The binder covers a largely helical surface of the target, the formylmethanofuran dehydrogenase subunit E domain-containing protein from an unclassified Candidatus Omnitrophota bacterium. This surface joins the N-terminal helix to a stretch near the C terminus and mixes charged side chains with aliphatic ones. All structures and outcomes below are computed, and reflect a model's assessment of the interface rather than any measurement of binding.

Target sequence: MDKKELLKAGIRFHGHLGPYLVLGLLAGGIALKKLNCKKHFGVKVKVYGATEKPKSCLIDGLQLSTGATFGKGNILKVPAKKIKIAVSNTMNNKKLEVSLKAGLVERLSAAKTHRDSEELALDLYKSEPSVLFKLT

Starting nanobody (VHH) sequence: EVQLVESGGGLVQPGGSLRLSCTASGMTFSRNIMGWYRQAPGNQRELAATILSAGLPLYADSVKGRFTISRDKNTVYLQMNSLKPEDTAVYYCHLKLIYLNFEEEEYWGQGTQVTVSS

Structure prediction before any mutation:
């Protein structure tokens, strides 16, 4: 699924365009590529620190981009102070942690209108991952 | 036709400062992202700093705290402080126009040399 079609599917699934939806779409794609995971069944995801809105919208994005779903039991949410996404390749047990660049969450919370949030989301989706995420 | 005009490069001693500017012309009221990429000899072009349509600046780790990106409509500025020899590169202005339904167009400047040397 190309990047344009993934965004459309994300908006249709989630019901609107928002920054955390987009970050989930991006983070999952990067993690699968880095780990060479098979989408849907070759991946396990744990999402830390995203249990409340708007941060929990990250999970919708991650389900779409990784194919890990609550229904299949290969994505879990875990309470924590900060957002962290732990992705595992279930075929070879290689792992990757994806976190947001320092200060990004605070700057996202400064968006004051629904329209501002949609515009920011699109800008983020078009941004290079290297300025959004830290990979470990 | 879209054109990007860069200025502000040059030779500076370590610890010095330079201010780059880039003006986009030939385009109109599209949503856009502007920024600077840099390319040192033998390396791939890498993103140094970018500023989103909404004005949010984002930085590569290698320049965070030393470089400041800002914009005034179709002009983007990069204030480069505490320059190091490792910052020596050709700096390219980058413009990404964002259209409906995820469509985009990208444009690049000619590049301006920044040299940090004793």
């Amino acid at each position: 699924m190309d990047k344009k079609e993934l965004l459309k599917a994300g908006i249709r699934f989630h019901g609107h365009l928002g920054p955390y939806l987009v970050l989930g779409l991006l983070a999952g794609g990067i993690a699968l590529k880095k780990l060479n995971c098979k989408k849907h069944f070759g991946v396990k995801v744990k999402v830390y620190g995203a249990t409340e809105k708007p941060k929990s919208c990250l999970i919708d994005g991650l389900q779409l981009s990784t194919g890990a779903t609550f229904g299949k039991g290969n994505i879990l949410k875990v309470p924590a102070k900060k957002i962290k996404i732990a992705v595992s390749n279930t075929m070879n047990n290689k792992k990757l942690e994806v976190s947001l660049k320092a200060g990004l969450v605070e700057r996202l919370s400064a968006a004051k209108t629904h329209r501002d949030s949609e515009e920011l989301a699109l800008d983020l989706y078009k941004s290079e991952p290297s300025v959004l995420f830290k990979l470990t | 036709e879209v054109q990007l005009v860069e200025s502000g490069g040059g030779l500076v001693q370590p610890g010095g400062s330079l201010r780059l500017s880039c003006t986009a012309s030939g385009m109109t009221f599209s949503r856009n992202i502007m920024g600077w990429y840099r390319q040192a000899p033998g390396n791939q072009r890498e993103l140094a700093a970018t500023i989103l349509s909404a004005g949010l600046p984002l930085y590569a780790d290698s320049v965070k705290g030393r470089f400041t990106i800002s914009r005034d409509k179709n002009t983007v500025y990069l204030q480069m402080n505490s320059l190091k020899p490792e910052d020596t590169a050709v700096y390219y202005c980058h413009l990404k126009l964002i259209y409906l339904n995820f469509e985009e167009e990208e444009y690049w400047g000619q590049g301006t040399q920044v040299t940090v040397s004793s």

Residues are numbered sequentially along each chain, without an antibody numbering scheme. Every edit is in the binder, and each variant is compared with its parent, the best design up to that point.

## Variant 1: A54N

With A54N, in CDR2, predicted binding is stronger. The backbone of A54 hydrogen-bonds to target D123, whereas N54 only grazes target L120 and D123. Neighbouring binder S53 adds a second hydrogen bond to D123, and binder F102 gains contact with target K8 and I11, although binder R31 loses its hydrogen bond to the backbone of target E119. The benefit therefore seems indirect, perhaps a small reseating of the loops. A54N is carried forward.

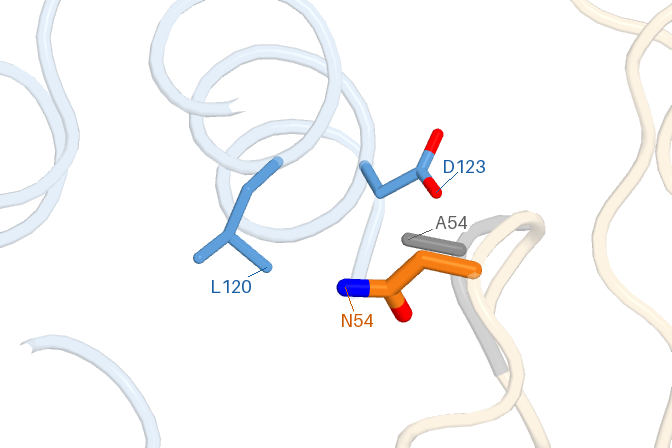
A54N beside target L120 and D123, with the old side chain in gray, the new one in orange and target residues in blue. These views use one predicted model apiece and draw its polar contacts as dashes; some don't hold up in repeat predictions, and the text doesn't count them.

## Variant 2: R31K/S53I/N54K/Y99H

R31K/S53I/N54K/Y99H makes the modelled interaction much weaker, and no reliable pose emerges. In the parent, R31 in CDR1 lies against target E119 and forms a salt bridge with D123, which S53 also hydrogen-bonds. Binder N54 and Y99 are peripheral. Isoleucine cannot replace the serine hydroxyl, and lysine offers fewer hydrogen-bonding groups than arginine. Poorer bonding to D123 is a plausible cause, but the four edits cannot be separated.

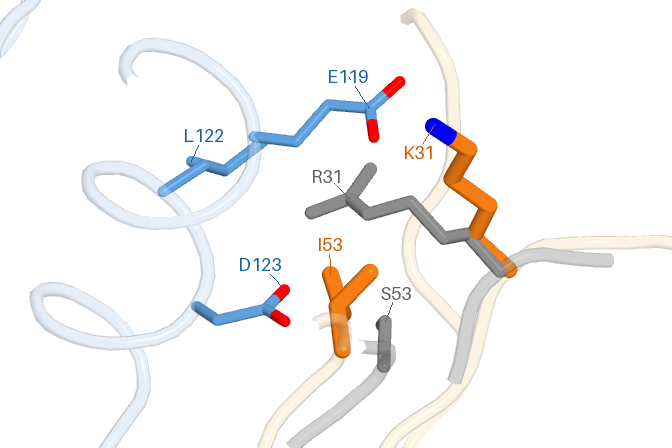
R31K and S53I, overlaid on the parent's pose, with target E119, L122 and D123.

## Variant 3: L58V/Y59F/K96R/I98V

Predicted binding is far weaker for L58V/Y59F/K96R/I98V, which the model cannot place with confidence. In the parent, L58 rests on target V131, and Y59 brushes K101 and V131. In CDR3, K96 hydrogen-bonds to the backbone of target K126, while I98 sits against L122 and K126. The two valines shorten side chains that make nonpolar contacts and may leave gaps, though this variant alone assigns blame to no single edit.

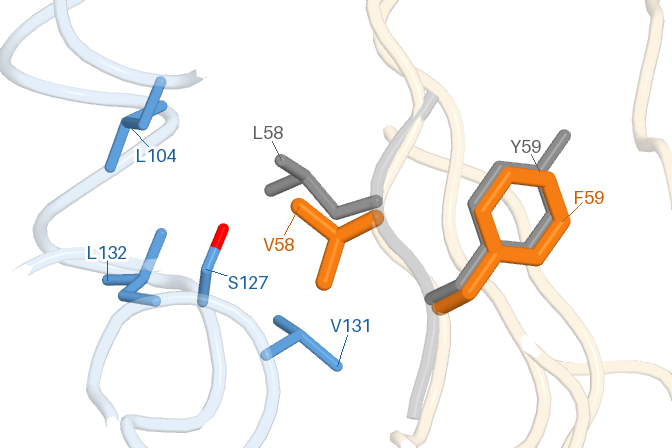
L58V and Y59F, superimposed on the parent's pose, near target L104, S127, V131 and L132.

## Variant 4: I98W

The modelled interaction gets weaker with I98W. Tryptophan keeps the isoleucine's contacts with target L122 and K126, and also touches and hydrogen-bonds to D123. Binder I33 gains contact with target K126, and the backbone of binder N101 bonds to target K4, but binder R31 loses its salt bridge with D123. The bulky indole may disturb a better arrangement around that aspartate, so the added contacts bring no net gain.

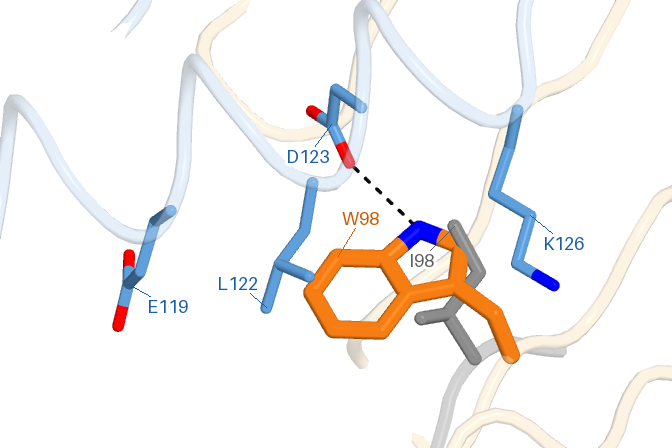
I98W among target E119, L122, D123 and K126.

## Variant 5: L58V

L58V on its own leaves predicted binding much weaker, with no dependable pose. Leucine at this CDR2 position meets target V131. Valine is also nonpolar, but it is shorter and branches next to the backbone, so it probably cannot reach as far. This edit could by itself account for the loss in variant 3, which leaves the effect of the other three edits there unknown.

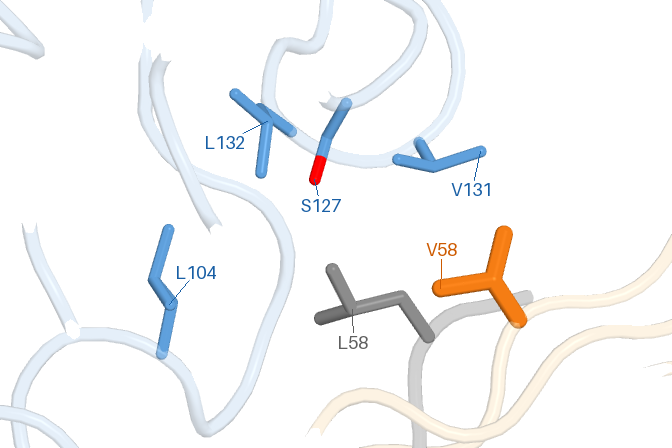
L58V with target L104, S127, V131 and L132.

## Variant 6: E103W

After E103W, in CDR3, the modelled interaction is far weaker. The glutamate forms a salt bridge with target K4, whereas the tryptophan finds no lasting contact with the target. Adjacent binder F102 also loses contact with target K8. The charge pair likely helps hold this part of the loop against the N-terminal helix, a role that a large neutral ring does not fill.

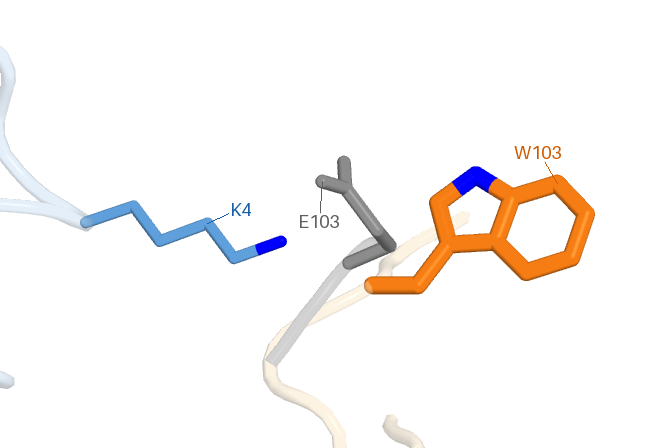
E103W and target K4.

## Variant 7: L100E/F102Y

L100E/F102Y yields stronger predicted binding. Binder position 100 has no stable target contact as either leucine or glutamate. Y102 retains the phenylalanine's contacts with target L7, K8, I11 and L122 and its backbone hydrogen bond to K126, but no longer lies against K4. An aromatic ring suits this mostly nonpolar patch, where the two target segments meet. The contacts do not explain the gain, however, and neither edit can be credited alone. Both pass into the new parent.

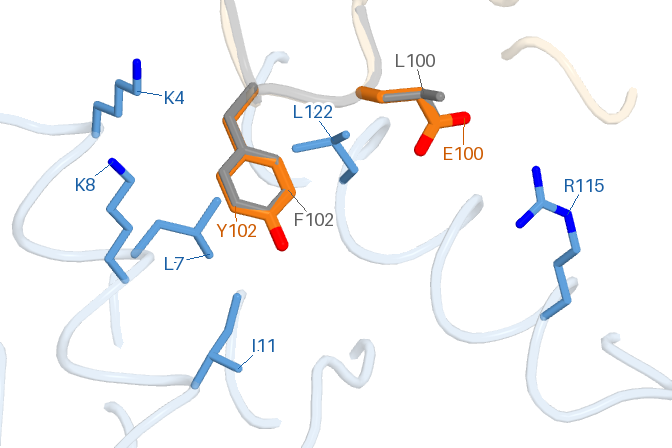
F102Y and L100E with target K4, L7, K8, I11, R115 and L122.

## Variant 8: R31I/N54D/L56D/L58T

For R31I/N54D/L56D/L58T, predicted binding is much weaker and the pose becomes uncertain. Isoleucine cannot reproduce the bonds that R31 makes in this parent to target D123 and the backbone of E119. N54D puts a negative charge near D123, and L56D replaces a leucine that leans on target R107. L58T shortens the side chain facing target V131, as L58V does. Any of these could contribute.

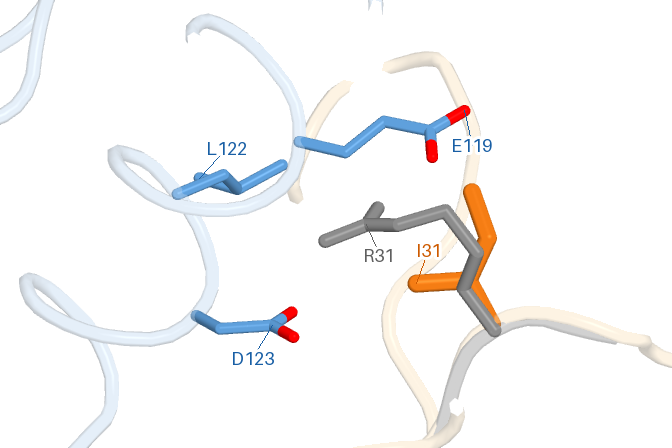
R31I, placed on the parent's pose, with target E119, L122 and D123.

## Variant 9: R31H/L56I/E104D/E106D

The modelled interaction gets stronger with R31H/L56I/E104D/E106D. H31 exchanges the arginine's salt bridge with target D123 for a hydrogen bond. It gives up the bond to the E119 backbone, but still touches that residue and adds L122. I56 keeps the contact with target R107 and gains L120. D104 preserves the salt bridge with target K126, and binder position 106 has no persistent target contact before or after.

Elsewhere, binder K96 now rests against target K126 instead of bonding to its backbone, and binder K64 loses a hydrogen bond to the backbone of target A102. Added packing with the main acid–base pairings intact may explain the gain, but the credit belongs to the set. All four edits are retained.

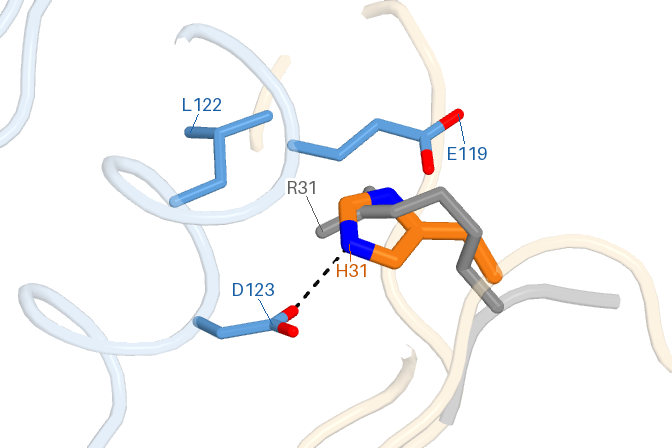
R31H next to target E119, L122 and D123.

## Variant 10: H31F

H31F makes predicted binding far weaker, and the model settles on no clear pose. Histidine lies against target E119 and L122 while hydrogen-bonding to D123. Phenylalanine keeps a flat ring but has no polar atoms to offer the carboxylate. Both histidine and the earlier arginine can donate a hydrogen bond, which suggests that this ability matters here.

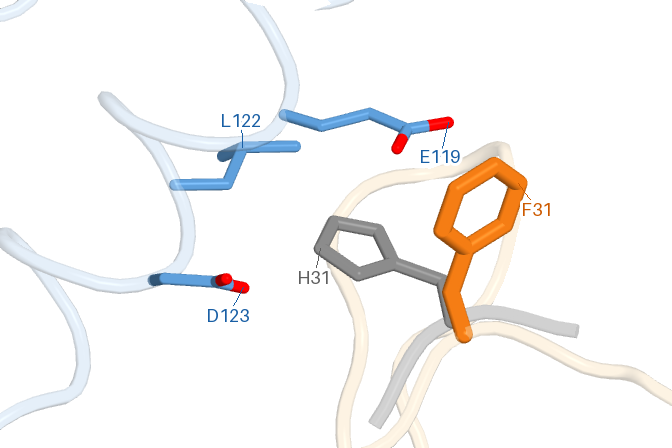
H31F, overlaid on the parent's pose, with target E119, L122 and D123.

## Variant 11: L52Y/K96R

With L52Y/K96R the modelled interaction is much weaker, and no trustworthy pose remains. In the parent, L52 in CDR2 touches target D123, and K96 touches target K126. Both replacements are bulkier and may crowd the middle of the interface. K96R also occurs in variant 3, but in neither case is it tested alone.

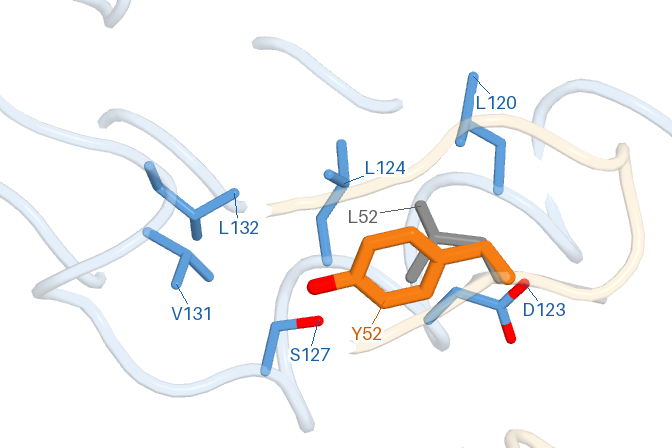
L52Y, superimposed on the parent's pose, with target L120, D123, L124, S127, V131 and L132.

## Variant 12: H31I/K96L/Y102F/E103D

Predicted binding is again far weaker with H31I/K96L/Y102F/E103D, whose placement is unresolved. H31I removes the group that bonds to target D123, and K96L alters a side chain lying against target K126. E103D keeps the charge but shortens the reach toward target K4. Y102F restores a residue that earlier parents accommodate against target L7, so it is a less obvious suspect, although no edit is isolated.

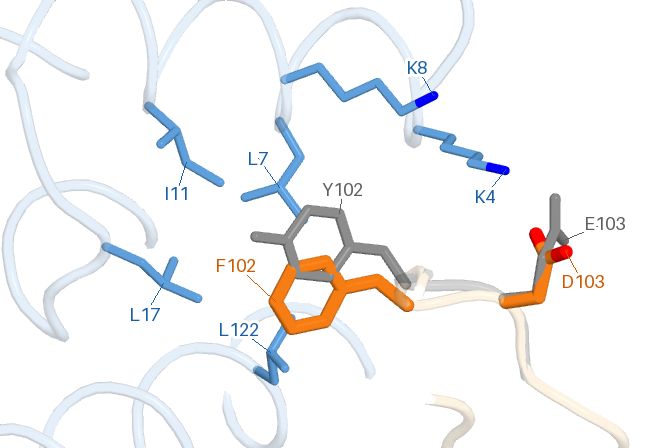
Y102F and E103D, placed on the parent's pose, with target K4, L7, K8, I11, L17 and L122.

## Variant 13: S53P

S53P results in a much weaker modelled interaction, without a well-defined pose. The serine hydrogen-bonds to target D123 through both its backbone and its side chain. Proline has neither an amide hydrogen nor a hydroxyl, so it would lose both bonds. It may also distort CDR2.

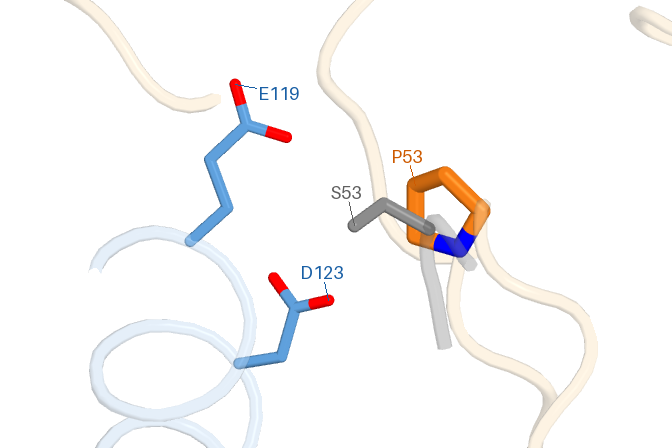
S53P, overlaid on the parent's pose, with target E119 and D123.

## Variant 14: H31Y

With H31Y, predicted binding is far weaker and the pose is unreliable. Tyrosine can donate a hydrogen bond, but its hydroxyl sits at the end of a larger rigid ring. It probably cannot meet target D123 while fitting against E119 and L122 as histidine does. Together with H31F, this suggests that the position needs a well-placed donor, which compact histidine and flexible arginine can each supply.

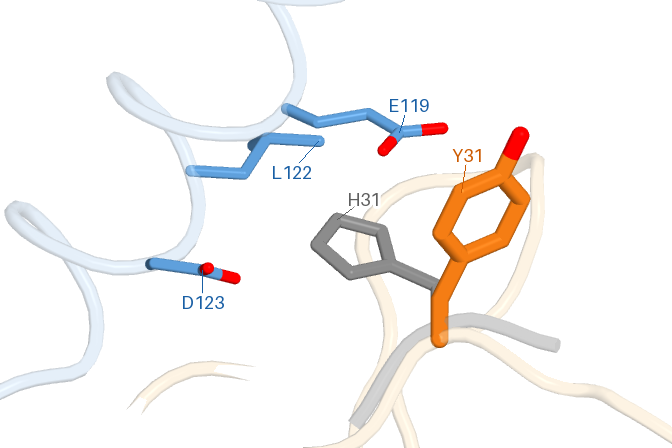
H31Y, superimposed on the parent's pose, with target E119, L122 and D123.

## Variant 15: I98M/D104N

The modelled interaction gets much weaker with I98M/D104N, and no convincing pose is found. Methionine substitutes a flexible chain for the branched isoleucine that sits against target L122 and K126. Asparagine keeps roughly the shape of D104 but lacks the charge for its salt bridge with K126. Both edits affect contacts with the same target lysine, and either or both may be responsible.

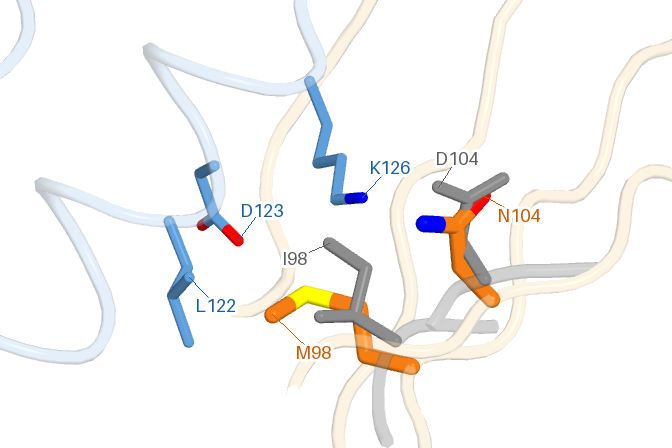
I98M and D104N, placed on the parent's pose, with target L122, D123 and K126.

## The best design and what the target favors

Variant 9 is the best design overall, carrying R31H/A54N/L56I/L100E/F102Y/E104D/E106D relative to the start. Its predicted binding is far stronger than that of the starting nanobody, and its interface is modelled with confidence.

Final sequence: EVQLVESGGGLVQPGGSLRLSCTASGMTFSHNIMGWYRQAPGNQRELAATILSNGIPLYADSVKGRFTISRDKNTVYLQMNSLKPEDTAVYYCHLKLIYENYEDEDYWGQGTQVTVSS

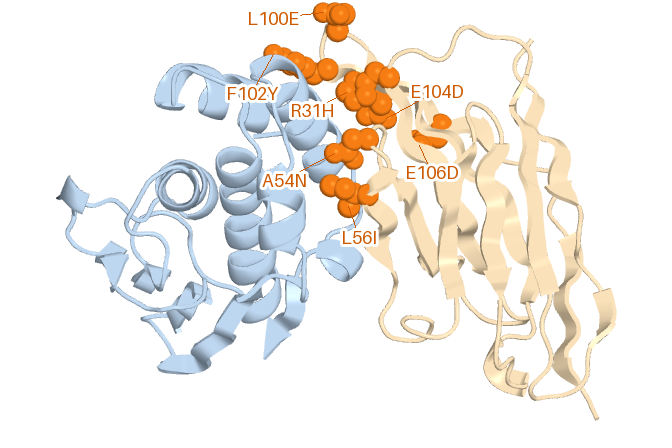
The whole final complex, with the target in pale blue, the binder in pale orange and side chains that differ from the start as orange spheres.

The predictions favor a binder that offers target D123 well-placed hydrogen-bond donors, here serine at 53 and histidine at 31, with I33 and L52 packed alongside. They also favor acidic side chains opposite the target's lysines: glutamate at 103 for K4, and aspartate or glutamate at 104 for K126.

The preferred nonpolar contacts are leucine at 58 against target V131, isoleucine at 98 against L122 and K126, and tyrosine or phenylalanine at 102 against L7, K8, I11 and L122. Isoleucine or leucine at 56 covers target R107. In the framework, Y37 and L47 meet target E128 and D61 pairs with target K101, although these positions are never varied.

Single edits in the binder argue against phenylalanine or tyrosine at 31, proline at 53, valine at 58, and tryptophan at 98 or 103. Replacing L52 or K96, or neutralizing D104, fares poorly only in combination with other edits, so those cautions are less certain. Overall, the modelled interface favors closely sized side chains that preserve its polar pairings over added bulk.